Interviewer: A tyrosine sits on a helix of our target, a bacterial Ner winged helix-turn-helix DNA-binding domain, among charged neighbours.

The target is: MATLQPPKKDAERRAWIKYQLELRGYNFASIARELGVDRSAPKSVFSKHYPKMERAIAERLGLTAEELWPERYPTGEQITRKRRSRQ

The starting minibinder, our first template, is: SSPAEDRALKKRLEAIAAELLKELKANAGDSKFMTPERFALAFIVVYAMQNLDPKLGDKIQDQWIKYMPKKDARRFRRLMERLLAEDADDQ

The predicted pose of the binder on its target:
């Protein structure tokens, strides 16, 4: 069941991302061109926190960056858009 | 990733590959068995293995292609070649 959830951190996640991008007509070279960065820049996303590239990749997969790299985003950041209600 | 993490992932991928091979053999010639989900899982396993142990990735692919419907086998090979070529260009 399920190849719809991205795998956690490792070579499996990299493979999943590159495969899913290719199916949608994207690859790292095309994303780099669209962002105006060097064509080698996207691969850095696999070794370090790179929020702009993480978002660009996630958008093309219909996900958030937090869904692809949950370990890079502190718990609760998505919750901060909801105001705490006083009861 | 660490060498220990790479060894653990490789063992997981090998276990998945062994199970998929059993299923492919049991369903050889059944075009309905190769669902998009099974194709994706199979592809991701080999492609991830290519980054850890390319010779083993090639071996697994060669074993699986024998039992895939011919159209799926050709698509699998072409997609793998495209992604590996792109990876080489990204170096």

Designer: That tyrosine is target Y19, facing binder helices 2 and 4. Every structure and binding effect here comes from a model, with nothing measured.

Interviewer: Each design edits the template, the best binder so far. In helix 4, R82 forms a salt bridge with target E22. Does R82F raise predicted binding?

Designer: It lowers it. No reliable complex emerges, probably because phenylalanine cannot pair with that negative charge.

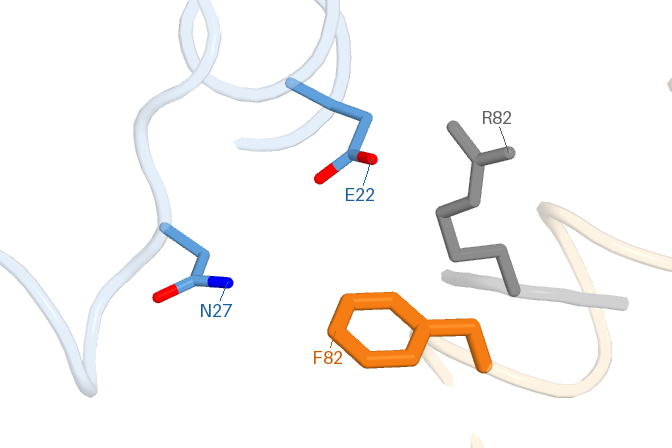
R82F near target E22 and N27, with the old side chain gray, the new one orange and target residues blue. Only one of the repeated predictions is pictured each time, with dashes for its possible hydrogen bonds; some don't hold up in repeat predictions, and the text doesn't count them.

Interviewer: In helix 2, F43 rests against target Y19. True or false: F43S costs predicted binding.

Designer: True. The binder's placement becomes uncertain; serine is presumably too small and polar to cover the ring.

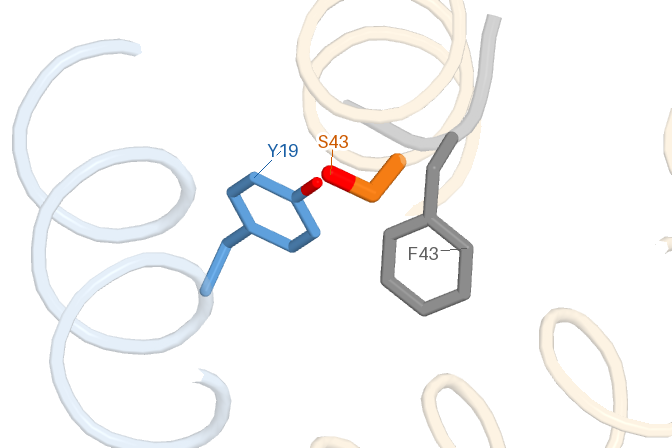
F43S beside target Y19.

Interviewer: L41 has no stable contact, A48 grazes target A15, E86 sits near target E22's like charge, and D90 pairs with target K18. Is L41Y/A48K/E86K/D90W a stronger or weaker candidate?

Designer: Weaker, by prediction, with no settled arrangement. Losing D90's charge may contribute, but the edits cannot be separated.

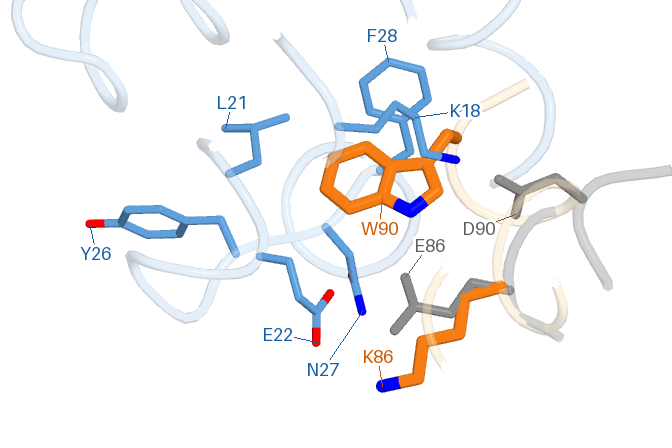
D90W and E86K overlaid on the template's pose, near target K18, E22 and N27.

Interviewer: L9 contacts target E12, which R12 only brushes, and L79 lies against target Y19 and E22. Does L9K/R12L/L79M/D90F improve modelled binding?

Designer: No, it falls, and the docking is unclear. D90's salt bridge is again impossible, though any of these edits could be responsible.

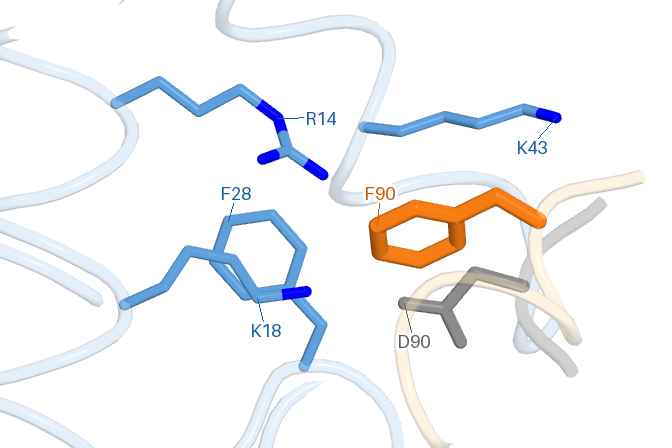
D90F overlaid on the template's pose, near target K18 and K43.

Interviewer: I44 nestles against target W16 and Y19, while E37 skims target T3. Would E37D/L41P/I44A/E86P sacrifice predicted binding?

Designer: It would, leaving no dependable interface. Prolines may disrupt both helices, and alanine offers less hydrophobic surface.

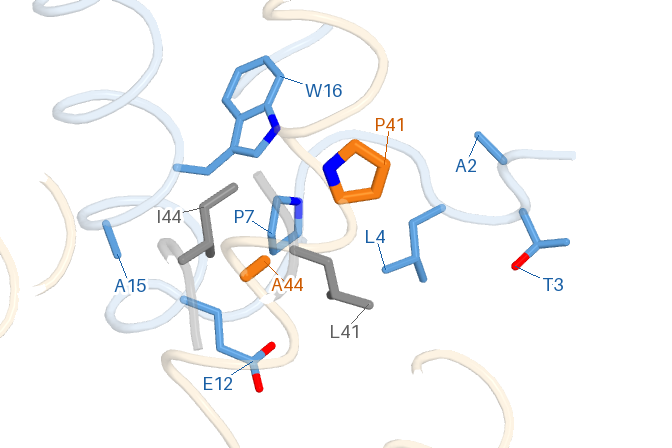
I44A and L41P near target E12, A15 and W16.

Interviewer: N51, in helix 2, just reaches target R14. Stronger or weaker with N51K?

Designer: Weaker in the model, which cannot place it securely. Lysine's positive charge plausibly repels the arginine.

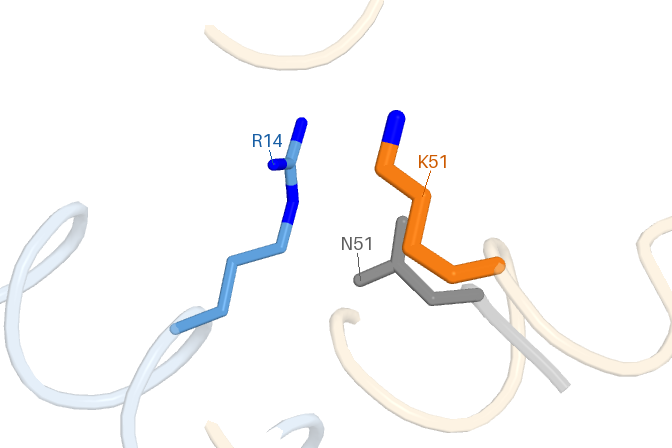
N51K beside target R14.

Interviewer: Y47 covers target A15 and K18, L83 meets target E22, and L52 has no regular partner. Does Y47N/L52A/L79F/L83F lift predicted binding?

Designer: It reduces it, and no clear complex forms. Removing one ring while adding others may spoil the fit.

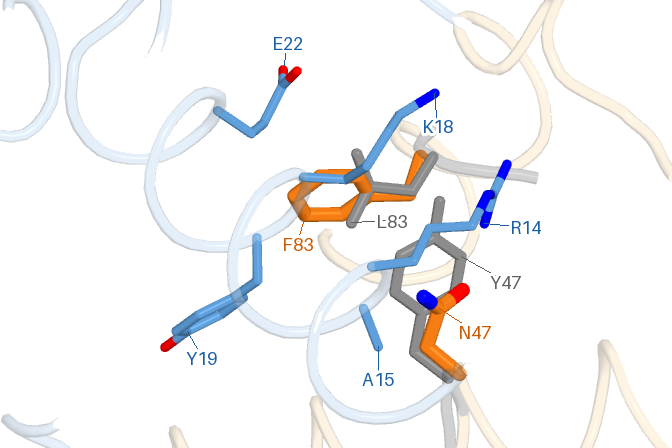
L83F and Y47N overlaid on the template's pose, near target A15, K18 and E22.

Interviewer: A40 touches target Y19, and D89 glances off target R39. True or false: E37Q/A40P/A48D/D89M loses modelled binding.

Designer: True, and its position is unresolved. Proline could distort helix 2, or D48 could repel target E12.

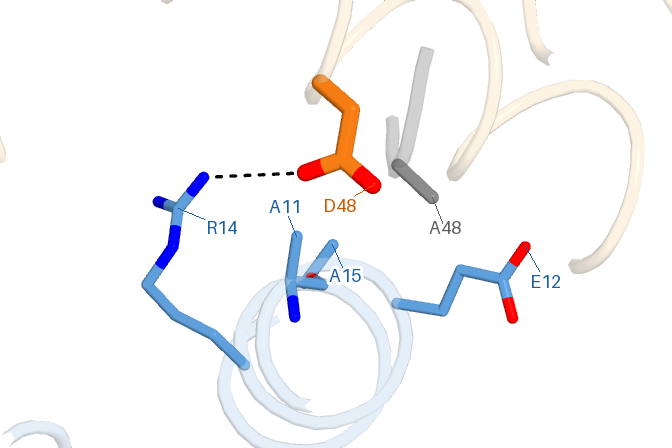
A48D near target A11, E12 and A15.

Interviewer: D87, in helix 4, makes salt bridges with target R14 and K18. How does D87Q compare?

Designer: It is predicted to be weaker, without a trustworthy docking. Glutamine is polar but neutral, so the charge probably matters.

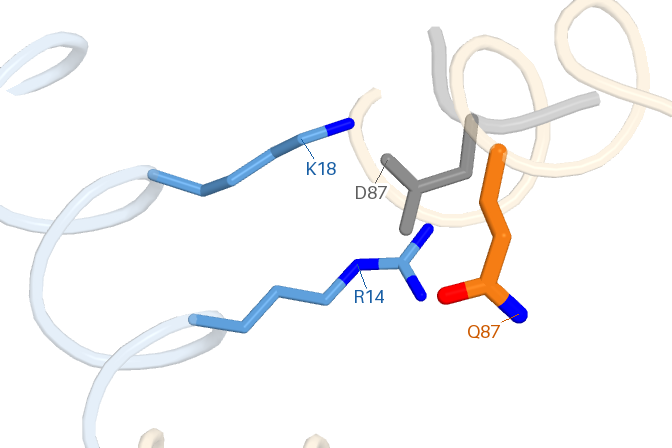
D87Q near target R14 and K18.

Interviewer: Back to I44, against target W16 and Y19. Does I44G raise expected binding?

Designer: It lowers it, and the interface is undefined. Glycine likely leaves a hollow and loosens the helix.

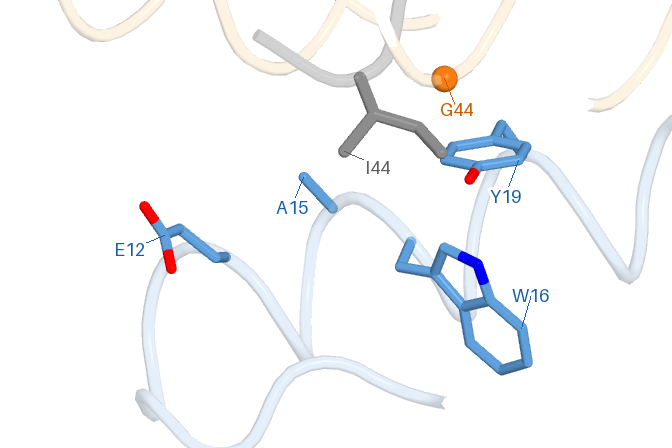
I44G near target W16 and Y19.

Interviewer: Y47 lies over target A15 and K18, and the terminal Q91 brushes target K43. Does Y47L/Q91L give up predicted binding?

Designer: Yes, and no convincing complex appears. Leucine may be a poor substitute for the broad ring, though Q91L could contribute.

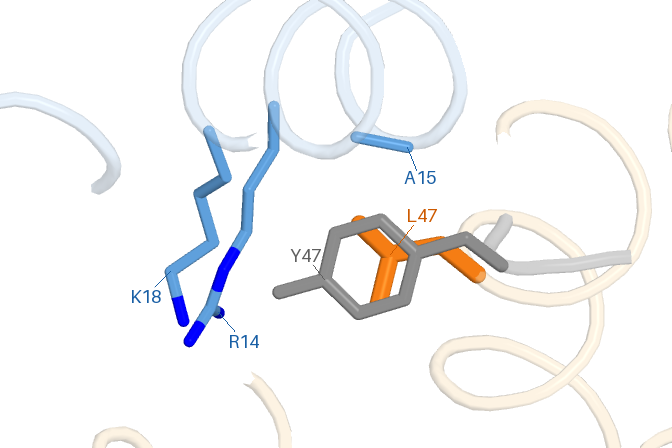
Y47L near target R14, A15 and K18.

Interviewer: A40 offers target Y19 just a methyl group. Is A40Q stronger or weaker?

Designer: Stronger, the prediction says, so it becomes the template. Q40 keeps the Y19 contact and hydrogen-bonds to target Q20, although I44 loses touch with Y19. Glutamine's reach and polar tip probably explain the gain.

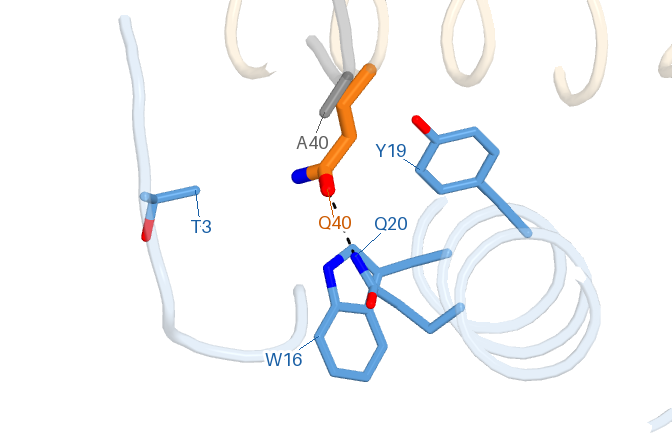
A40Q near target Y19 and Q20.

Interviewer: Now R12 pairs with target E12, and D90 only skirts target K18 and R39. R75 lacks a stable contact, and L79 still meets target Y19 and E22. Does R12P/R75Y/L79R/D90W increase predicted binding?

Designer: It drops sharply, with no reliable placement. A proline in helix 1 and a charge replacing L79 are both suspects.

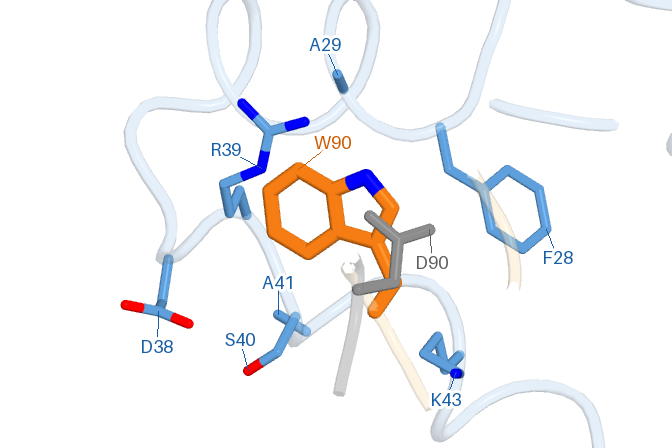
D90W overlaid on the template's pose, near target F28, R39 and K43.

Interviewer: Y47 still covers target A15 and K18. True or false: Y47V/D90Q costs modelled binding.

Designer: True, and heavily; the docking becomes doubtful. Every Y47 replacement has fared worse, suggesting the ring matters, but each came with other edits.

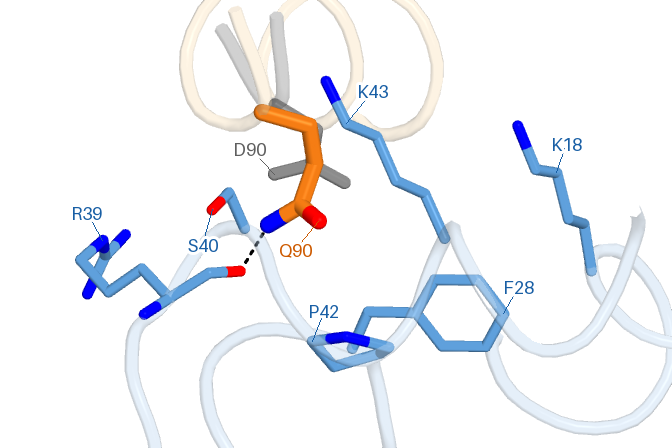
D90Q near target K18, R39 and K43.

Interviewer: L13, in helix 1, grazes target E12, as D89 does target R39. Which way does L13V/D89K go?

Designer: Much stronger, by prediction, making it the new template. V13 has no lasting contact, K89 lies along R39, and D90 gains a salt bridge to R39. That pairing may help, but neither edit is tested alone.

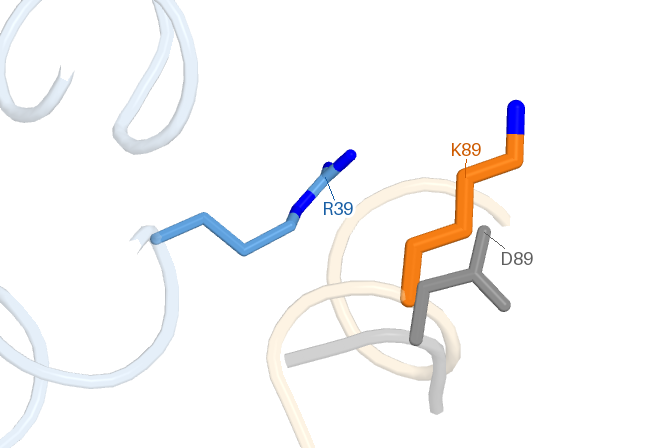
D89K beside target R39.

Interviewer: L79 spans target Y19 and E22. Does L79V raise predicted binding?

Designer: It lowers it greatly. V79 keeps Y19 but loses E22; binder F39 picks up Y19, while L9 leaves target A11. Valine seems too short to span both.

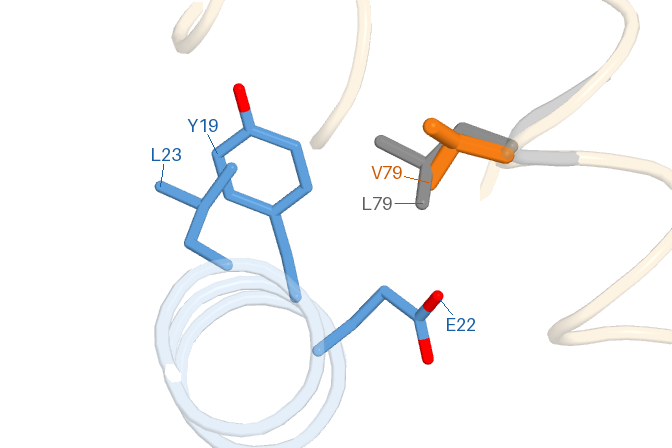
L79V near target Y19, E22 and L23.

Interviewer: A helical turn along, L83 leans on target E22. Would L83V cost expected binding?

Designer: Yes, a great deal. V83 touches target K18 as well as E22, and F39 and I44 gain contacts. However, R82 stops nestling against E22, and D87 loses its salt bridge to target R14. Valine may shift how helix 4 sits.

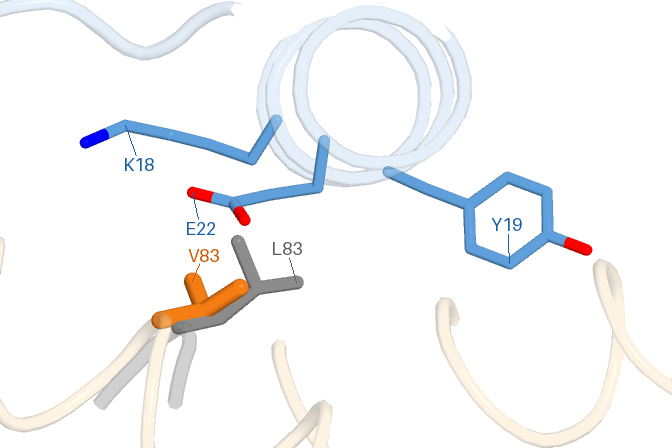
L83V near target K18, Y19 and E22.

Interviewer: Q40 hydrogen-bonds to target Q20, and Q91 now has a backbone hydrogen bond with target K43. Is Q40R/Q91K stronger or weaker?

Designer: Far weaker in the model, with no secure pose. Arginine may crowd the site, or lysine may repel K43.

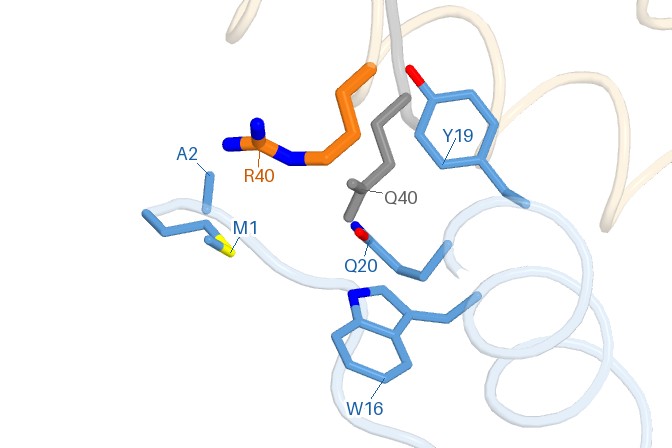
Q40R near target W16, Y19 and Q20.

Interviewer: L9 contacts target A11, N51 brushes target R14, and V13 and F76 have no consistent partners. Does L9A/V13L/N51Q/F76L raise predicted binding?

Designer: It does, and it becomes the template. Q51 hydrogen-bonds to R14, the restored L13 meets target E12, A9 only skims A11, and L76 stays uninvolved. F39, F43 and I44 gain contacts, while D87 loses its salt bridge to R14 and D90 its bridge to target K18. A longer neutral amide may suit R14 where lysine does not, but no edit earns individual credit.

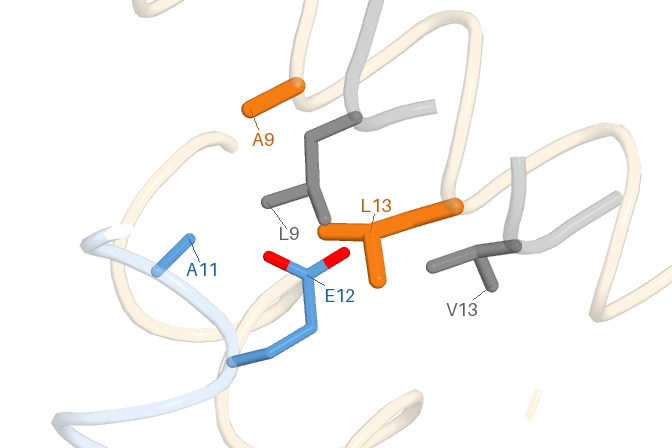
L9A and V13L near target A11 and E12.

Interviewer: Which design is best overall?

Designer: That one, which carries L9A/A40Q/N51Q/F76L/D89K relative to the start. It is predicted to bind far better, with a confidently modelled interface.

Its sequence is: SSPAEDRAAKKRLEAIAAELLKELKANAGDSKFMTPERFQLAFIVVYAMQQLDPKLGDKIQDQWIKYMPKKDARRLRRLMERLLAEDAKDQ

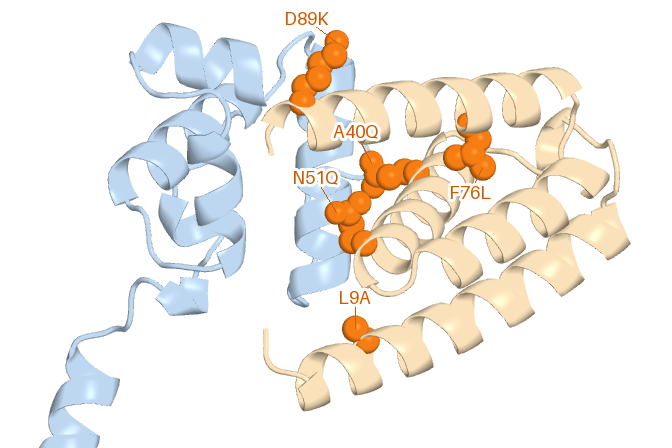
The final complex, with the target pale blue, the binder pale orange and side chains differing from the start as orange spheres.

Interviewer: What does this target want from a binder?

Designer: The predictions favor a hydrophobic core over the target's A15, W16 and Y19, supplied by binder F39, F43, I44 and probably Y47. Leucines at binder 79 and 83 cover the neighbouring stretch around target E22.

Around that core they favor matched polar groups: binder R82 for target E22, D87 for target K18, and Q40 for target Q20. Less certainly, they favor binder Q51 at target R14, and E86, K89 and D90 around target R39.

They argue against shrinking binder 43, 44, 79 or 83, removing the charge at 82 or 87, and putting lysine at 51. Prolines in the helices also look best avoided, though they appear only alongside other edits.